# Tuning a minibinder against a Rieske domain-containing protein

The target is a Rieske domain-containing protein from Planctomycetota.

Target sequence: MAYHPAVPLAELAPGVGRLVELNGKKIALFLTEGQVYAIDEICPHRGAPMHEGECEGLFVTCPWHNASFDLQTGKHQCPPAKSDLAVYPVRVVGETVEIDVG

Starting binder: SAELYRRLGELERQHEGLSEQKREVVERIQAAGGAGASEADVMLYRFLVRQARLVKMQINAVEDLIEEEERRMQ

Backbone model:
């Protein structure tokens, strides 16, 4: 467990994905439903940039395909996705979003 | 076929136009500091993201048809 500072919370707009790089990992952040979620930036299907995905409620859809993932668990919701997406624990400390990148 | 390649070109141009608009809107959102971005810009960005994905899916479908067509010619 190793939380790293990522971005100020104020830099996140609701429903607009934000790419951050921490400890050599590319991570997509989404502020939605009043909480921040962190997932792998690289879609397991074809490598699409997930921070550019459509965020609706607690789900994000790959920008290249109709592959949708649960932001809380990383589980794929429907074809064509066949693999789950890694998710990372997130906390807000003061005004800063921190991510546990392992 | 020539028709598939023409359709692909049309879709690629449409996707690039949407991508340019997305870049412009996200730049405004980030200049405002994310949370300071106007709701209109956030809604516009989300709309553009959805539209670009739908066009990309059409591109993928046309590319699949071209690939299948070429495989059958071998």
């Amino acid at each position: 467990m190793a939380y790293h500072p990522a971005v100020p919370l104020a830099e996140l707009a609701p429903g607009v994905g934000r790419l951050v790089e921490l400890n050599g990992k590319k991570i997509a952040l989404f502020l939605t439903e009043g909480q921040v979620y962190a997932i792998d930036e690289i879609c397991p299907h074809r490598g699409a940039p997930m921070h550019e995905g459509e965020c609706e409620g607690l789900f994000v859809t790959c920008p290249w395909h109709n592959a949708s993932f649960d932001l809380q668990t990383g589980k794929h919701q429907c074809p064509p996705a066949k693999s789950d997406l890694a998710v990372y624990p997130v906390r807000v400390v003061g005004e800063t979003v921190e991510i546990d990148v392992g | 076929s020539a028709e598939l390649y023409r359709r692909l070109g049309e879709l690629e141009r449409q996707h690039e136009g949407l991508s340019e608009q997305k870049r412009e809107v996200v730049e405004r959102i980030q200049a405002a500091g994310g949370a300071g971005a106007s709701e209109a810009d956030v809604m516009l960005y989300r709309f553009l993201v959805r539209q670009a994905r739908l066009v990309k899916m059409q591109i993928n479908a046309v590319e699949d048809l071209i690939e299948e067509e070429e495989r059958r010619m071998q």

All structures and binding outcomes here are computed, not measured.

## 1. E39->K/Y45->V/V49->R/K56->R

Predicted binding under E39->K/Y45->V/V49->R/K56->R is impaired. In the starting binder, Y45, V49 and K56 on helix 2 rest against target V16, E54 and W64, respectively, while E39 has no regular partner. The mutant cannot be placed reliably, so the loss can't be traced to any one mutation.

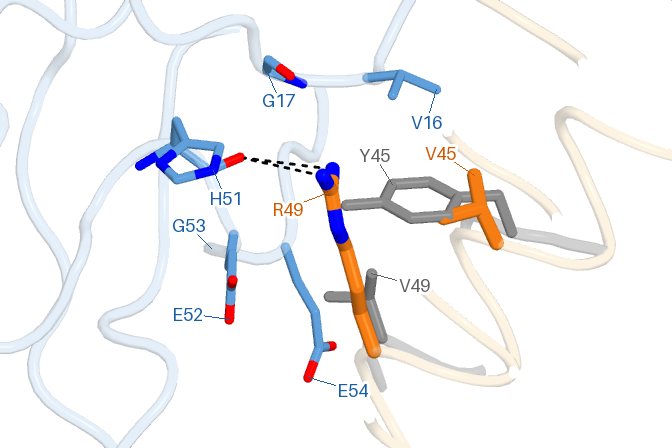
V49->R and Y45->V near target V16, E52 and E54, with old side chains gray, new ones orange and target residues blue. In every panel, a dashed line is a polar contact in that particular model; the text goes by what most predictions agree on, which may be fewer bonds.

## 2. G33->L/V49->A/R53->L

The predicted call on G33->L/V49->A/R53->L is sharply reduced binding. Binder G33 only grazes target A10 and E11, and V49 meets target E54, but R53 forms a salt bridge with target E54, lies against T61 and hydrogen-bonds to N66. Leucine cannot make those polar links, which may help explain why no dependable binding mode emerges.

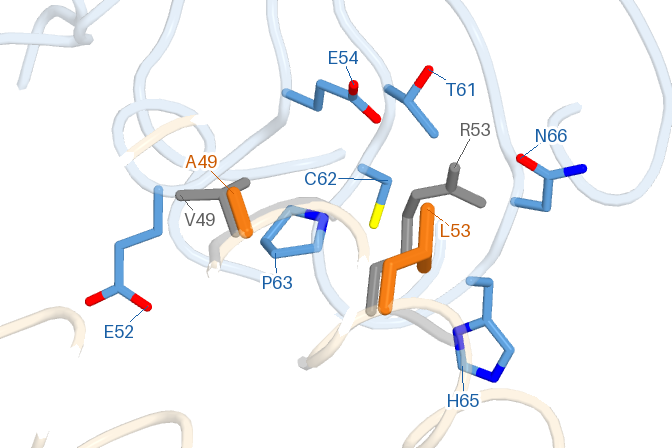
R53->L and V49->A near target E54, T61 and N66.

## 3. E16->A/V49->L/N60->M

According to the structural model, E16->A/V49->L/N60->M increases binding. Binder position 49 switches its packing from target E54 to E52. M60 gives up asparagine's hydrogen bond to the target W64 backbone and lies against target R46 and W64, whose broad faces plausibly suit a flexible, nonpolar chain. Binder V42 also gains target V16, while binder position 16 stays out of contact. No mutation is isolated, and all three enter the running best.

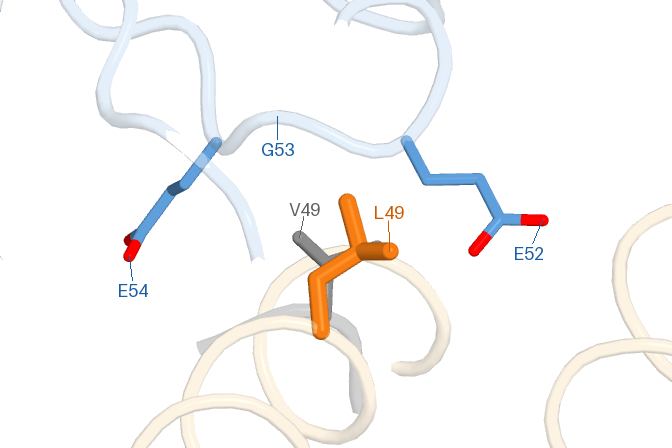
V49->L beside target E52, G53 and E54.

## 4. M60->E

Modelled binding after M60->E is weaker. The glutamate makes a salt bridge with target R46 and both touches and hydrogen-bonds to H65, but methionine's packing against target R46 and W64 is gone. The new polar links may not repay that loss plus the cost of stripping water from a charge.

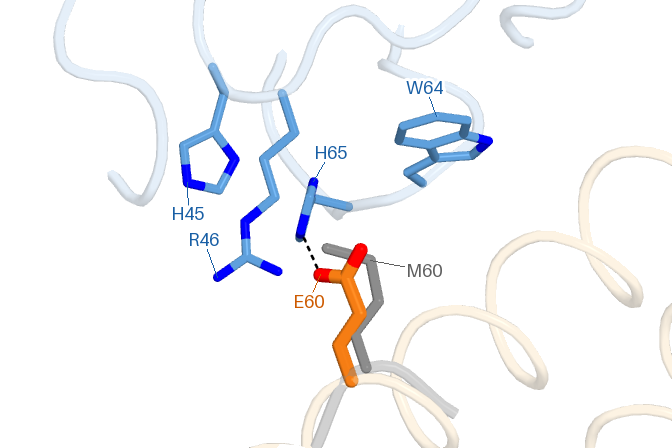
M60->E among target R46, W64 and H65.

## 5. K22->T/A35->R/K56->A

K22->T/A35->R/K56->A is predicted to be a major setback. In the running best, K22 pairs with target E52, loop residue A35 nestles against target A10 with a backbone hydrogen bond, and K56 lies along target W64. The mutant has no trustworthy placement. Lost charge pairing, a crowded loop and reduced packing could each contribute.

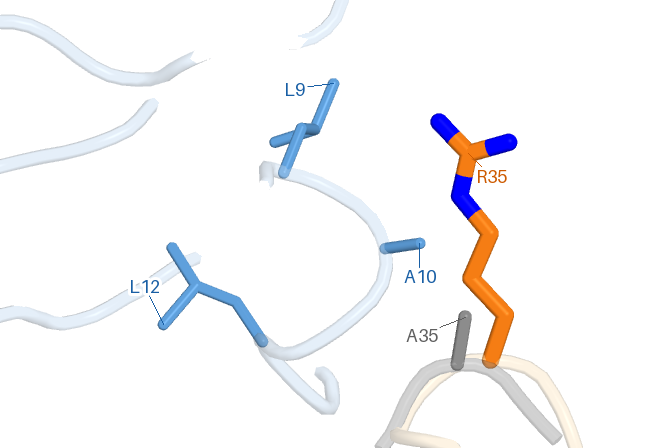
A35->R near target L9, A10 and L12.

## 6. G34->Y/R46->K/R53->D/K56->I

The computed binding outlook for G34->Y/R46->K/R53->D/K56->I is strongly negative. Beforehand, binder G34 and R46 only skim the target, K56 meets target W64, and R53 engages target E54, T61, P63 and N66. Putting aspartate near the acidic target E54 is an obvious suspect, but the mutant's position is too uncertain to confirm it.

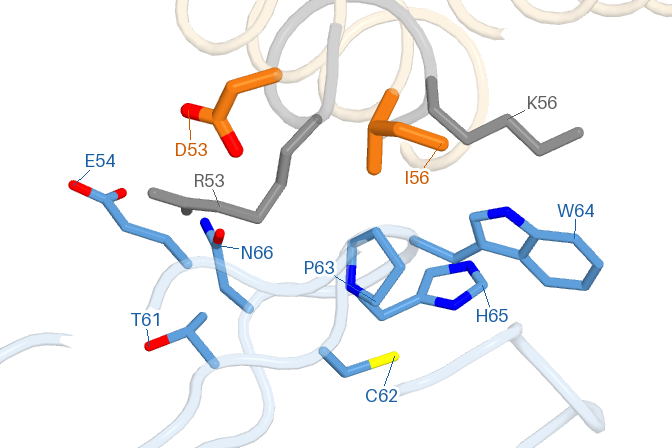
R53->D and K56->I near target E54, T61, W64 and N66.

## 7. V42->L

Predicted binding under V42->L is improved. The local contacts don't explain it: valine sits against target V16, whereas leucine only brushes target A13, P14 and V16. Elsewhere, though, binder R46 gains a salt bridge with target E54 and packing against E54 and E56, so the benefit may come from a small reseating of the helix. L42 joins the running best.

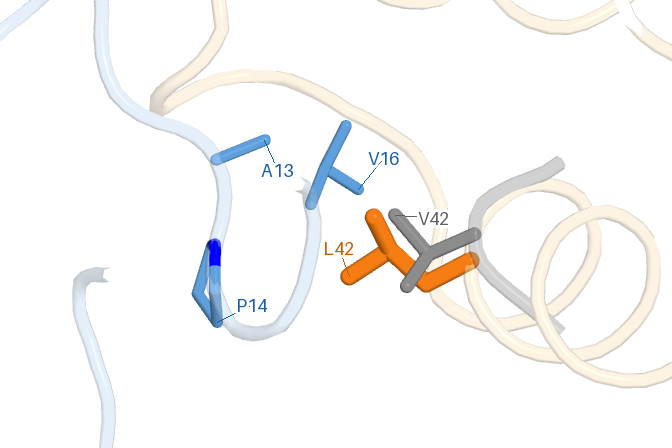
V42->L beside target A13, P14 and V16.

## 8. E3->R/Q30->E/E39->D

For E3->R/Q30->E/E39->D, the prediction is greatly reduced binding. None of these binder positions has a persistent target contact beforehand, and the mutant yields no reliable complex, so the contacts offer no explanation.

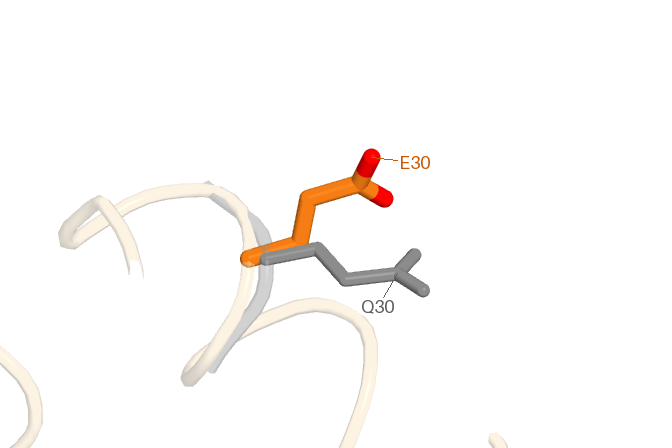
Q30->E, with the mutant laid onto the earlier pose and no target residue close enough to draw.

## 9. K22->L/Y45->Q/R46->I

In the model, K22->L/Y45->Q/R46->I decreases binding severely. Nonpolar replacements cannot keep the salt bridges from binder K22 to target E52 or from binder R46 to target E54 and E56, and glutamine lacks the ring that Y45 sets against target V16. Any of these could be why the mutant finds no convincing fit.

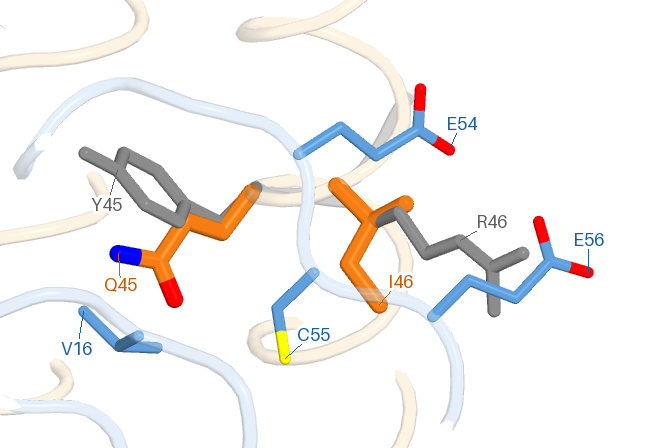
R46->I and Y45->Q laid onto the earlier pose, near target V16, E54 and E56.

## 10. L49->F

Binding after L49->F is expected to be much weaker. Leucine fits against target E52, but with phenylalanine the binder has no well-defined seat. A larger, rigid ring probably doesn't fit this spot.

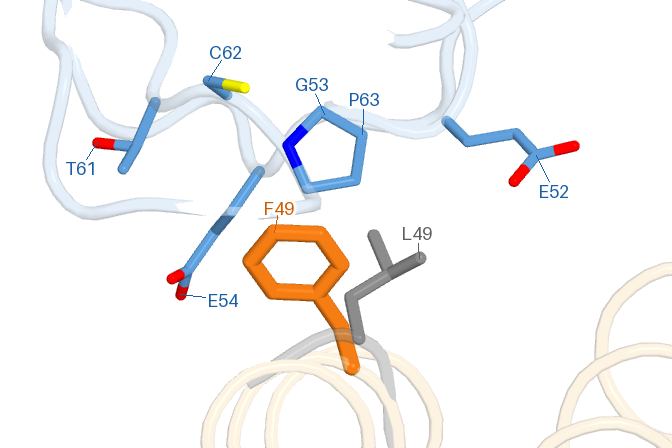
L49->F near target E52, G53, E54 and P63.

## 11. E3->R/V26->L/Q30->E/L54->F

E3->R/V26->L/Q30->E/L54->F is a predicted improvement. None of the original residues contacts the target consistently. Now binder L26 lightly touches target V16 and binder F54 reaches target N66, perhaps extending the interface rim, while R3 and E30 remain unengaged. All four enter the running best.

Since E3->R and Q30->E also appear in mutant 8, suspicion there falls on E39->D, although the other mutations here could be masking a cost.

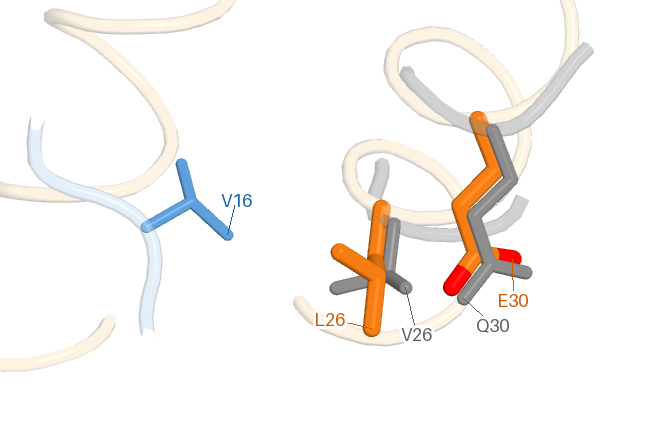
V26->L and Q30->E, shown with target V16.

## 12. L42->V/L49->V/M60->N

The predicted outlook for L42->V/L49->V/M60->N is strongly negative. All three restore starting residues. Binder position 42 stays in marginal contact, 49 moves from target E52 back to E54, and 60 trades packing against target R46, W64 and H65 for a hydrogen bond to the W64 backbone. Binder R46 gains hydrogen bonds to the target backbone at G15 and C55 but loses its packing against E54. As in mutant 4, added hydrogen bonds seem a poor exchange for packing.

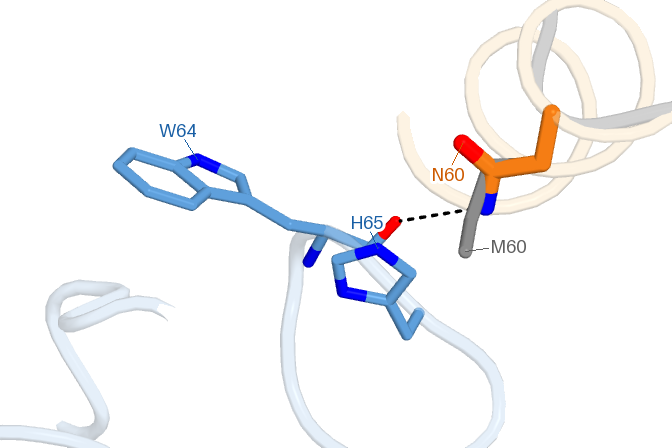
M60->N near target W64 and H65, with the old binder laid onto the new pose.

## 13. H15->Y/L42->I/L49->I/E70->L

Computed binding under H15->Y/L42->I/L49->I/E70->L is badly impaired. Binder Y15 gains a faint contact with target W64, I42 settles onto target V16, and position 70 stays uninvolved. I49 leaves target E52 for G53 and E54, while binder R46 swaps packing against target E54 for a hydrogen bond to the C55 backbone. The resemblance to mutant 12 suggests that beta-branched residues at 42 or 49 seat the helix less well than leucine.

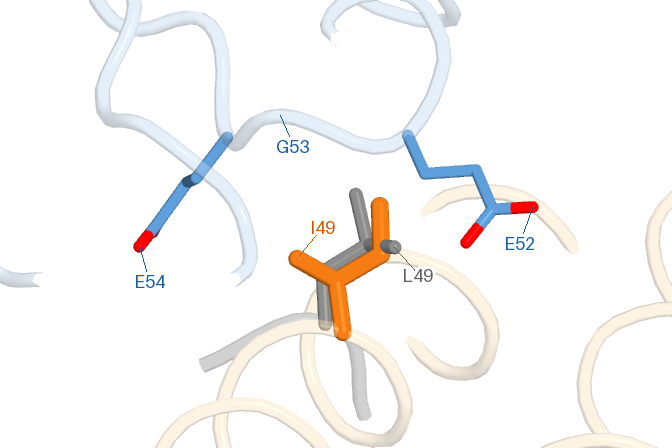
L49->I beside target E52, G53 and E54.

## 14. Y45->I

The predicted call on Y45->I is a steep drop in binding. Tyrosine leans on target V16, and replacing it is enough to leave the binder's placement uncertain. Isoleucine is also hydrophobic, so the ring's reach or flat shape probably matters.

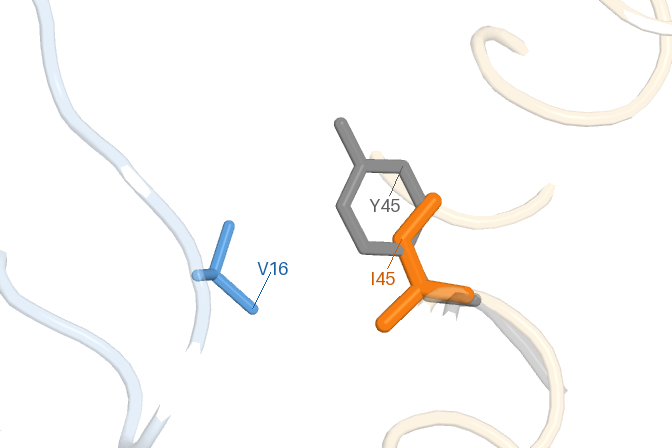
Y45->I near target V16, with the mutant laid onto the earlier pose.

## 15. K22->S/A35->I/K56->L/M57->I

According to the model, K22->S/A35->I/K56->L/M57->I greatly decreases binding. Binder S22 loses the salt bridge to target E52, and I57 barely reaches target N66, where methionine covers H65 and N66. I35 keeps the contacts with target A10, and L56 spreads from target W64 onto H65 and N66.

The binder also shifts: its R23 takes over target E52, I29 meets target V16, L49 slides from target E52 to E54, and its R46 and R50 lose their packing against target E54. The new contacts apparently don't compensate.

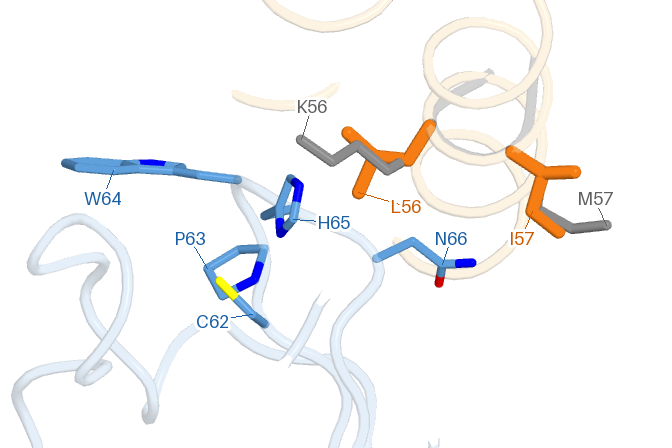
K56->L and M57->I near target W64, H65 and N66, with the old binder laid onto the new pose.

## 16. M60->W

Predicted binding after M60->W is weaker. Tryptophan still lies against target R46 and W64 but misses H65, which methionine also reaches. Flexibility seems more useful here than bulk.

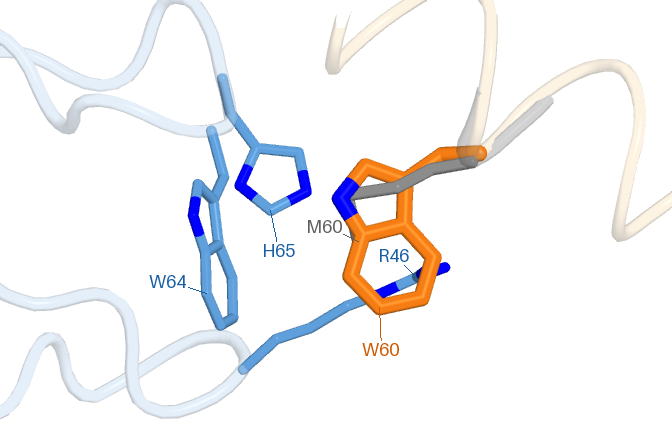
M60->W among target R46, W64 and H65.

## 17. F54->W

F54->W is predicted to be a wash. Phenylalanine's glancing contact with target N66 disappears, suggesting that it contributes little. The running best keeps F54.

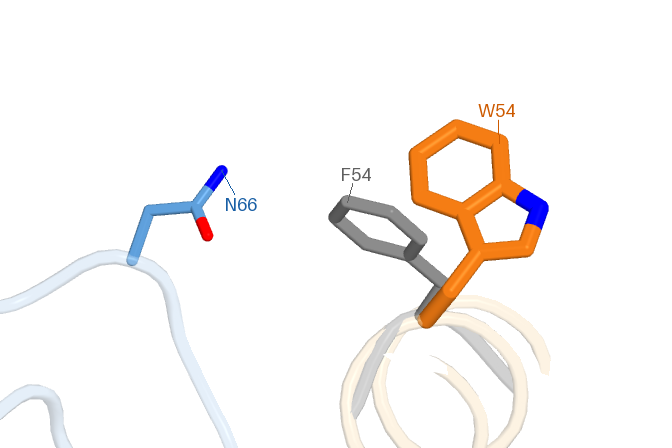
F54->W near target N66.

## 18. Y45->L/K56->A/M60->Y

The modelled outlook for Y45->L/K56->A/M60->Y is strongly negative. Binder L45 and A56 still meet target V16 and W64, respectively, but with smaller side chains. Y60 keeps target R46 and W64 while losing H65, and binder L49 comes off target E52. These losses may add up.

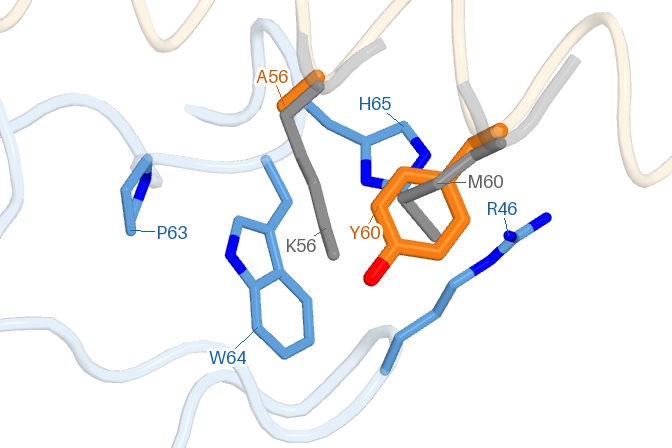
M60->Y and K56->A near target R46, W64 and H65.

## What this target wants

The overall best is mutant 11, which carries E3->R/E16->A/V26->L/Q30->E/V42->L/V49->L/L54->F/N60->M. It is predicted to bind far better than the start, with moderate confidence in its interface.

Final binder: SARLYRRLGELERQHAGLSEQKREVLERIEAAGGAGASEADLMLYRFLLRQARFVKMQIMAVEDLIEEEERRMQ

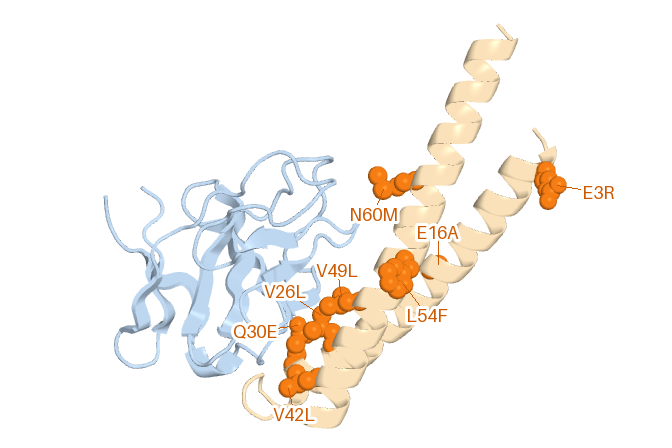
The final complex, with the target pale blue, the binder pale orange and side chains that differ from the start as orange spheres.

The predictions favor basic residues facing the target's acidic stretch: binder K22 for target E52, and binder R46, R50 and R53 for target E54, with R53 also reaching target T61, P63 and N66. Mutants that remove the positive charge at 22, 46 or 53 all fare much worse, though each carries other mutations too.

They also favor specific shapes on the binder: tyrosine at 45 against target V16, leucine at 49 against target E52, leucine at 42, and flexible methionine at 60 across target R46, W64 and H65. Completing the modelled interface are binder A35 on target A10, K56 along target W64, M57 over target H65 and N66, and a salt bridge from binder D64 to target R46.

Single mutations argue against isoleucine at 45, phenylalanine at 49, and glutamate or tryptophan at 60. More tentatively, the predictions disfavor beta-branching at 42 and 49, shortening K56 and altering E39. An extra hydrogen bond or salt bridge does not appear worth having when it costs well-fitted packing.